# Designing a minibinder against HypA

Our target is HypA from an Acidobacteriota bacterium, a maturation factor that helps deliver nickel to hydrogenases. The site combines a helical face near its N-terminus with an exposed strand edge near its C-terminus.

Target sequence: MEPWIQEFKLHELSIVSSVLDQLDELKKQHEGAVFSKVGLRVGELAGVDVDCLRFGFEAVVKDTHWERLALEIEQVPRRQRCPACSEEFRAENWATTCPKCGETETVVVAGQELEIAYVEVEE

Starting binder, 74 residues: QPLLREERDPDGRRRYLLDGEGIRPHPAYARLANEPRGDPAAMIRLYREVIEEEPSERMTRILRRRIARLEAAQ

Predicted complex (target, then binder):
């Protein structure tokens, strides 16, 4: 047994579980549909380790009716907007100062996503 | 009811676009974000408390398996 598997954070496993619960409900509403892939959008600021999410997903679907379900993750970069000059910029690291005017109190406009973007259906 | 917008890729497969459908964890799962790593007894106590909130059957199974591994390592 791989020692690192015992250290999977339950945070990411709880997210995987929630995604699959929501897909179970969606499948009830679309009888006969076979879901082949789920696409997630995960922001840089969502507090989620994407590698842990991928490994946790694989572990949770194994030997279940979701085993063949593929996972796709779009990682959404952190973006800020300056309220003083309306400049929109990609915030790198922890730097949130507007590169155009120097304003230090900028607003997050992308990077907090944690959502199901789509499901792909097999015909 | 989420709105489903059908899109077909070049292979004819359908996609249902969920337009930002948020992932909705059970409220008790929030406590798992800051689990007391390094303190197995506190971890087990937390997991049992989450189970008492009646999460999904899937998550209950995950938590029970983790409890069993922690107890076996004692």
């Amino acid at each position: 047994m791989e020692p690192w598997i015992q250290e999977f954070k339950l945070h990411e496993l709880s997210i995987v579980s929630s995604v699959l619960d929501q897909l179970d409900e969606l499948k009830k509403q679309h009888e006969g549909a076979v879901f082949s892939k789920v696409g997630l959008r995960v922001g840089e600021l969502a507090g989620v380790d994407v590698d842990c999410l991928r490994f946790g997903f694989e572990a949770v679907v194994k030997d279940t009716h979701w085993e063949r379900l593929a996972l796709e993750i779009e990682q959404v970069p952190r973006r800020q907007r300056c309220p003083a000059c309306s400049e929109e910029f990609r915030a790198e690291n922890w730097a949130t100062t507007c590169p155009k005017c120097g304003e230090t109190e900028t607003v997050v406009v992308a990077g907090q996503e944690l959502e199901i973007a789509y499901v792909e259906v097999e015909e | 009811q989420p709105l489903l917008r059908e899109e077909r890729d070049p292979d004819g497969r359908r996609r249902y676009l969920l337009d930002g459908e948020g992932i909705r964890p059970h409220p008790a799962y929030a406590r798992l974000a800051n689990e007391p790593r390094g303190d197995p007894a506190a971890m087990i106590r937390l997991y049992r408390e989450v189970i008492e909130e009646e999460p999904s059957e899937r998550m209950t199974r995950i938590l029970r398996r983790r409890i069993a591994r922690l107890e076996a390592a004692q």

The structures and binding effects here are all model predictions, so experiments might tell a different story. Each step edits the binder and compares the result with the baseline, the best design so far.

## Helix 3 and the helical face

We begin with Leu17Phe+Arg58Ser+Arg69Tyr, which scores below the baseline. Phe17 gains packing on target Tyr118, and Tyr69 reaches target Met1, Ile5 and Gln6. Ser58 hydrogen-bonds to target Ser17 and Asp21, but the arginine's salt bridges to Asp21 and Asp24 are gone. That loss may outweigh the gains, though three simultaneous edits leave the cause open.

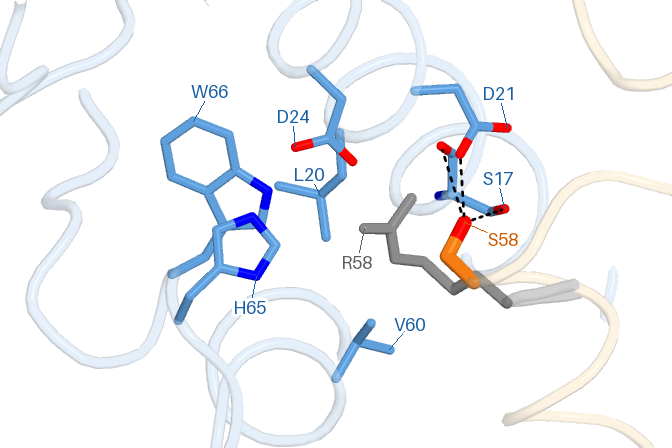
Arg58Ser near target Ser17, Asp21 and Asp24, with the old side chain gray, the new one orange and target residues blue. The close-ups each come from a single predicted structure, whose polar contacts are dashed; the text counts only contacts that most of the models share.

Arg58Gln, on its own, scores far below the baseline. Glutamine still rests against target Leu20 and Val60, but it is neutral and forms neither salt bridge. This acidic patch appears to need a positive charge as well as a long side chain.

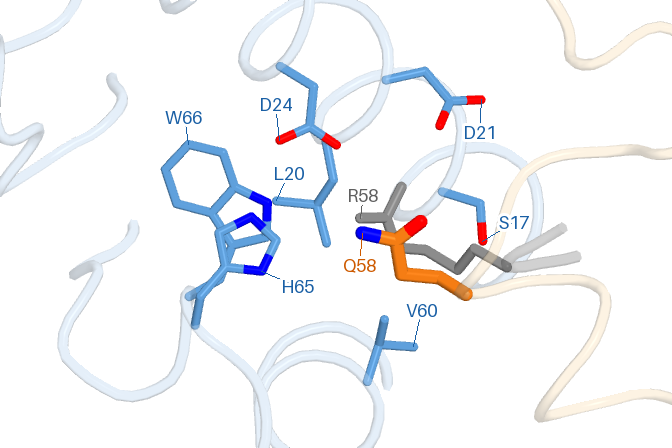
Arg58Gln beside target Leu20, Asp21, Asp24 and Val60.

## The strands and their surroundings

Next comes Asp9Ser in strand 1, and it scores above the baseline. The aspartate sits close to target Glu120, negative against negative, whereas serine only grazes it. Relief of that repulsion is a plausible explanation, although binder Asp11 now approaches the same glutamate. We carry Ser9 forward.

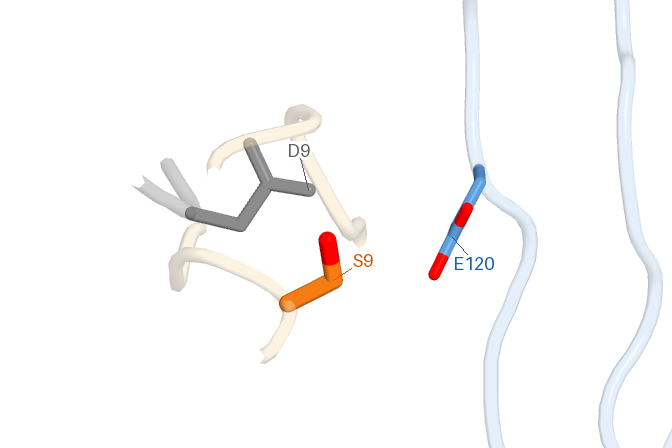
Asp9Ser next to target Glu120.

Arg15Met+Met59Val+Arg66Glu scores far below this new baseline. Binder Met15 gives up a salt bridge to target Glu120, and Val59 loses contact with target Ser14. Glu66 touches target Phe8 but lacks the arginine's hydrogen bonds to the backbone of Ile5 and Phe8. With losses in three places, we cannot single one out.

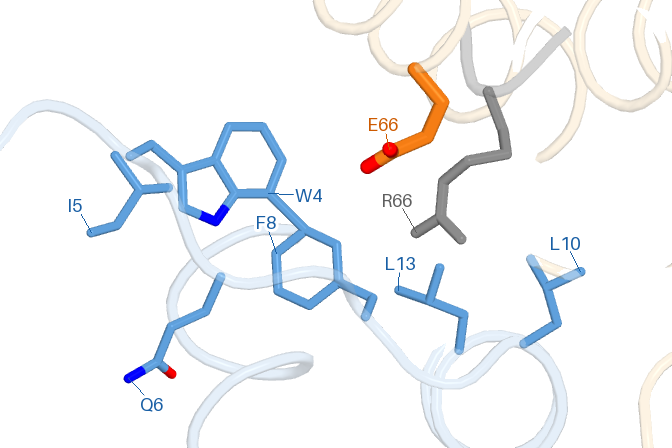
Arg66Glu near target Ile5, Phe8 and Leu10.

With Leu18Phe, in strand 2, the design scores below the baseline. Both side chains lie against target Ile116 and Tyr118, and the backbone hydrogen bond to Ala117 survives. The ring adds packing on target Leu26, Ala117 and Val119, while binder Glu21 loses its packing on Ile116. The contacts offer no clear reason for the drop.

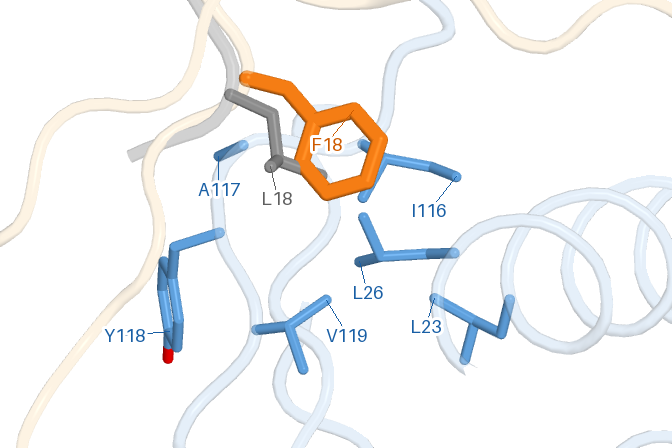
Leu18Phe among target Leu26, Ile116, Tyr118 and Val119.

## Helix 1 and the loop before it

Tyr29Phe, in helix 1, scores below the baseline. Either ring sits against target Ser14, so the only chemical change is the missing hydroxyl. It may suit this serine-rich surface, but no specific hydrogen bond accounts for the result.

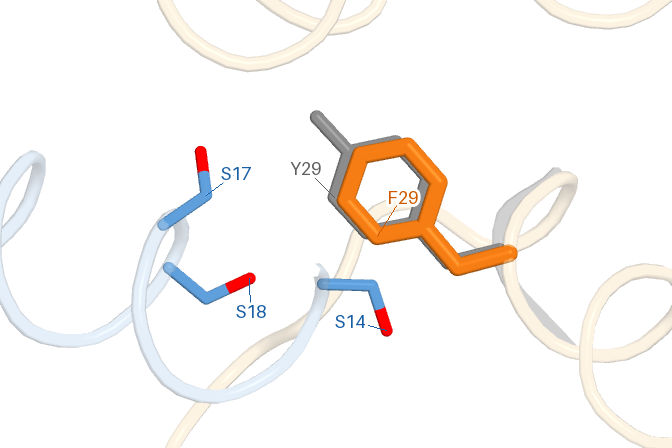
Tyr29Phe facing target Ser14, Ser17 and Ser18.

In the loop, Glu21Tyr scores above the baseline. The glutamate's hydrogen bond to target Gln22 gives way to ring packing on Gln22 and Leu26, while the packing and backbone bond with target Ile116 remain. An aromatic ring probably covers this partly hydrophobic spot better than a carboxylate does. Tyr21 joins the baseline.

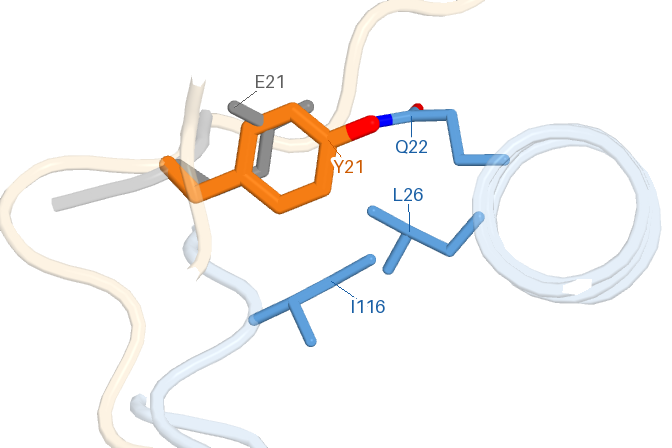
Glu21Tyr beside target Gln22, Leu26 and Ile116.

Back in helix 1, Tyr29Val scores below the baseline. Valine still touches target Ser14, though binder Met59 loses its contact with target Ser17. Neither hydrophobic replacement matches tyrosine, which suggests that its polar tip matters, perhaps along with its size.

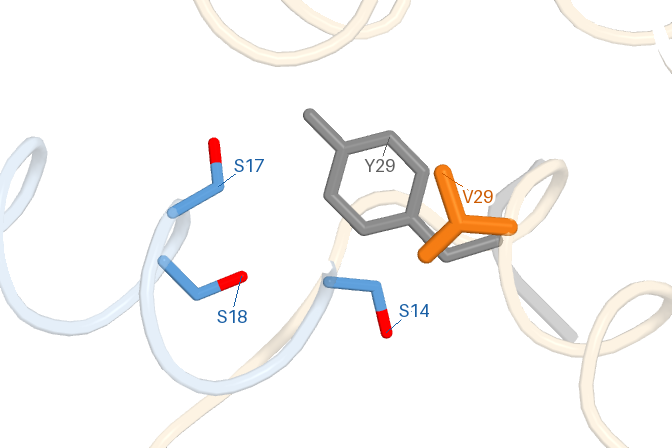
Tyr29Val near target Ser14, Ser17 and Ser18.

## Helix 3, strand 2 and the loop

Arg66Ala scores above the baseline. The arginine's hydrogen bonds to the backbone of target Ile5 and Phe8 disappear, and alanine only brushes target Leu10. Meanwhile, binder Ile62 gains packing on target Leu13 and Val60. Perhaps a small side chain lets helix 3 settle against this hydrophobic surface. We keep Ala66.

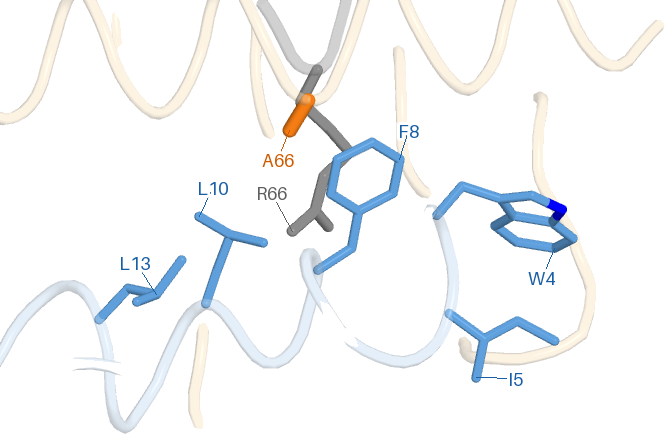
Arg66Ala near target Ile5, Phe8, Leu10 and Leu13.

Arg15Ile, in strand 2, scores about level with the baseline. Isoleucine still touches target Glu120, losing the salt bridge but also an unfavorable approach to target Lys37. Binder Arg13 picks up a salt bridge to Glu120, which may compensate. Arg15 stays.

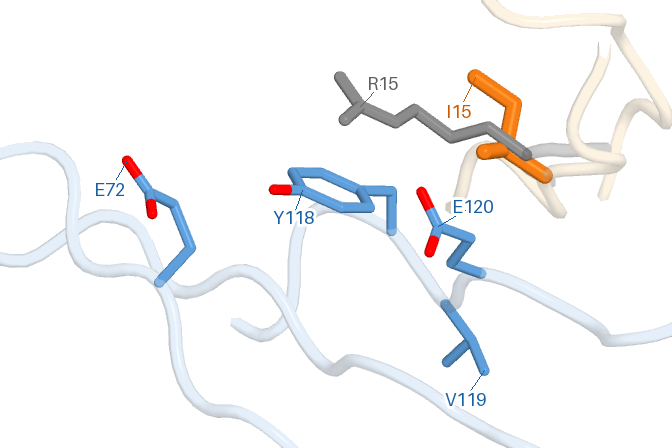
Arg15Ile beside target Tyr118 and Glu120.

The combination Gly22Asn+Tyr29Phe+Ala66Leu scores far below the baseline. Asn22 preserves the backbone hydrogen bond to target Gln22, Phe29 now hardly reaches target Ser14, and Leu66 packs against target Leu10. Binder Ala33 also loses contact with target His11. Tyr29Phe has already been unfavorable alone, and added bulk at 66 may contribute, but we cannot separate the effects.

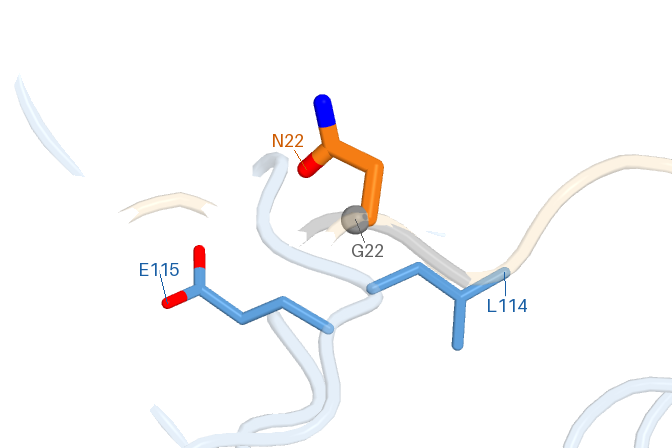
Gly22Asn with target Leu114 and Glu115.

Leu18Phe+Gly22Arg+Pro25Leu scores above the baseline. Phe18 again spreads over target Leu26 and the strand from Ile116 to Val119. Arg22 keeps the backbone bond to target Gln22, and Leu25 packs on target Ile15, which proline only skims. Since Leu18Phe alone scores below an earlier baseline, context seems to matter: the altered loop may accommodate the ring better, or supply the gain itself. All three edits go forward together.

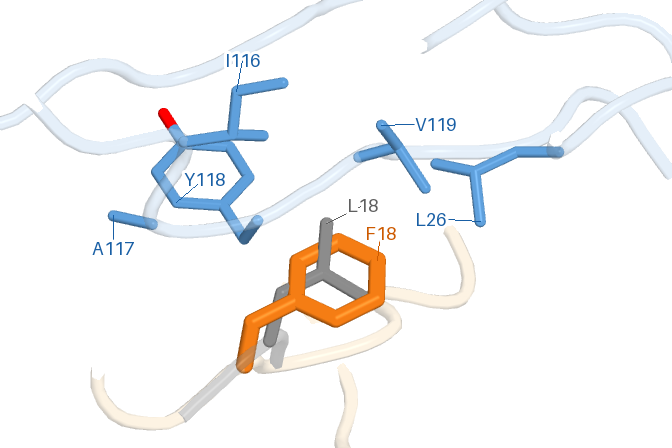
Leu18Phe against target Leu26, Ile116, Ala117, Tyr118 and Val119.

## Along the strand edge

Arg13Lys scores much the same as the baseline. The arginine makes only glancing contacts near the target's C-terminus, while lysine touches target Glu120 and forms a salt bridge with Glu122. Such a peripheral bridge may be worth little in water, and we retain Arg13.

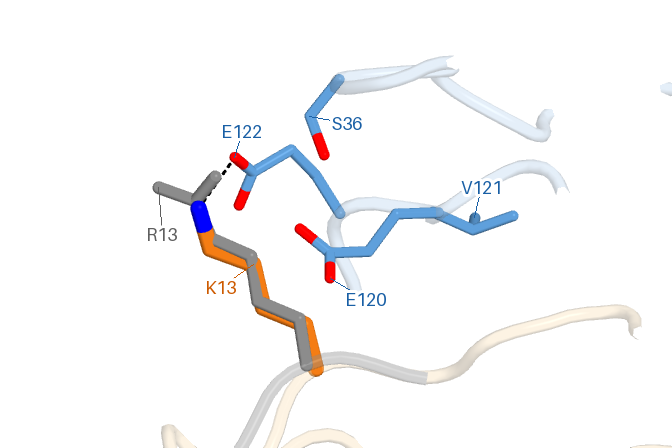
Arg13Lys near target Glu120, Val121 and Glu122.

Ile23Arg, in the loop, scores far below the baseline. Isoleucine nestles against target Ser18, Val19, Leu114 and Glu115, with a backbone hydrogen bond to Leu114. Arginine loses all of this and merely grazes target Gln22, and strand 2 sheds packing on target Tyr118, Val119 and Val121. The likely reading is that this pocket cannot accommodate a long, charged side chain, so the binder shifts.

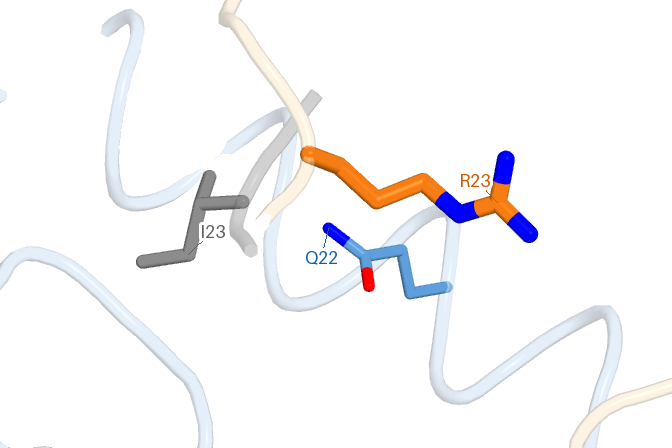
Ile23Arg near target Gln22, with the old binder laid onto the new pose.

Leu17Ile scores about even with the baseline. Both isomers lie against target Tyr118, so the branching pattern seems to matter little here. Leu17 remains.

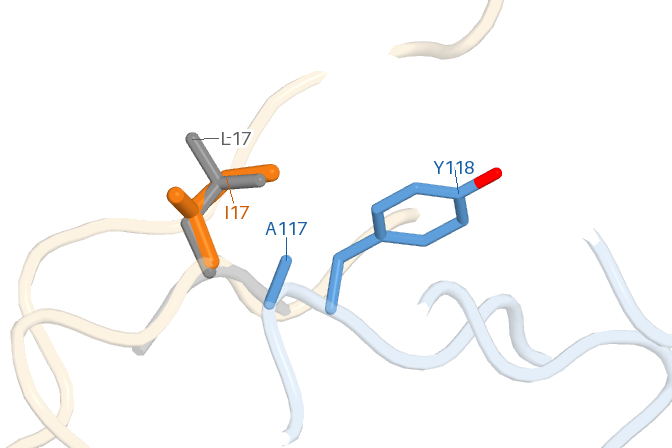
Leu17Ile beside target Ala117 and Tyr118.

Arg14Lys also scores on a par with the baseline, and Arg14 stays. Lysine keeps the packing and backbone hydrogen bond with target Val121 and adds a contact with Glu123. Strand pairing, which either residue supplies, is probably this position's main job.

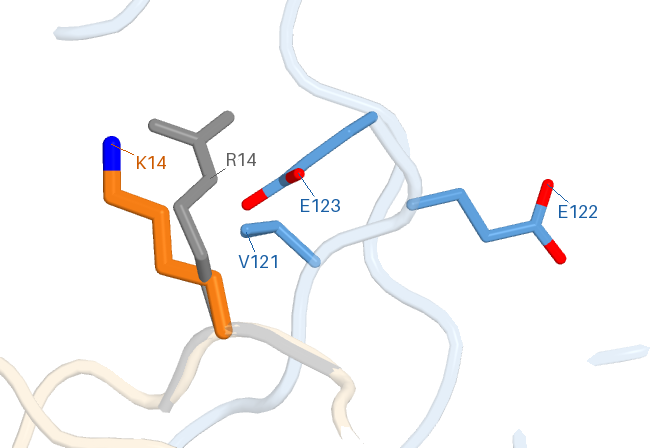
Arg14Lys near target Val121, Glu122 and Glu123.

## The whole interface

The best design carries Asp9Ser+Leu18Phe+Glu21Tyr+Gly22Arg+Pro25Leu+Arg66Ala. It scores far above the starting binder, and its interface is predicted with confidence.

Final binder: QPLLREERSPDGRRRYLFDGYRIRLHPAYARLANEPRGDPAAMIRLYREVIEEEPSERMTRILRRAIARLEAAQ

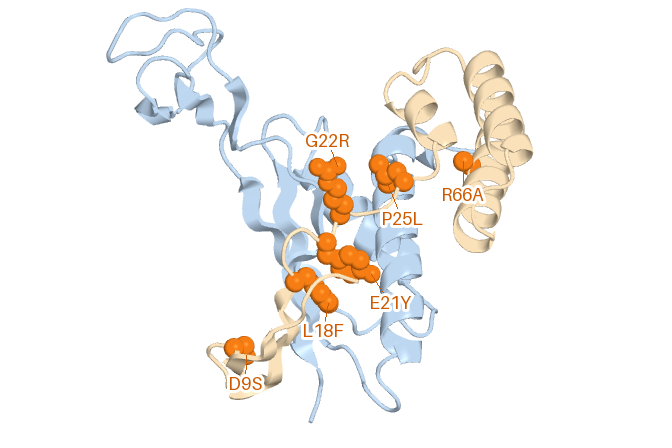
The final complex, with the target pale blue, the binder pale orange and the side chains that differ from the start shown as orange spheres.

So what does HypA want? Along its strand edge, the predictions favor backbone pairing from binder positions 14, 16, 18, 21 and 23 to target Val121, Val119, Ala117, Ile116 and Leu114. They favor a hydrophobic anchor, Ile23, against target Val19 and Leu114, and an aromatic Tyr21 over target Leu26 and Ile116. Phe18 is favored only in a design that also has Arg22 and Leu25. Positions 13, 14, 15 and 17 each tolerate the single replacement tried.

On the helical face, the predictions favor Arg58 bridging target Asp21 and Asp24, tyrosine at 29 against target Ser14, and a small residue at 66, with binder Ile62 packing on target Leu13 and Val60. What they argue against is an acid at 9 beside target Glu120, a purely hydrophobic residue at 29, a neutral one at 58, and a long, charged side chain in the pocket that holds Ile23.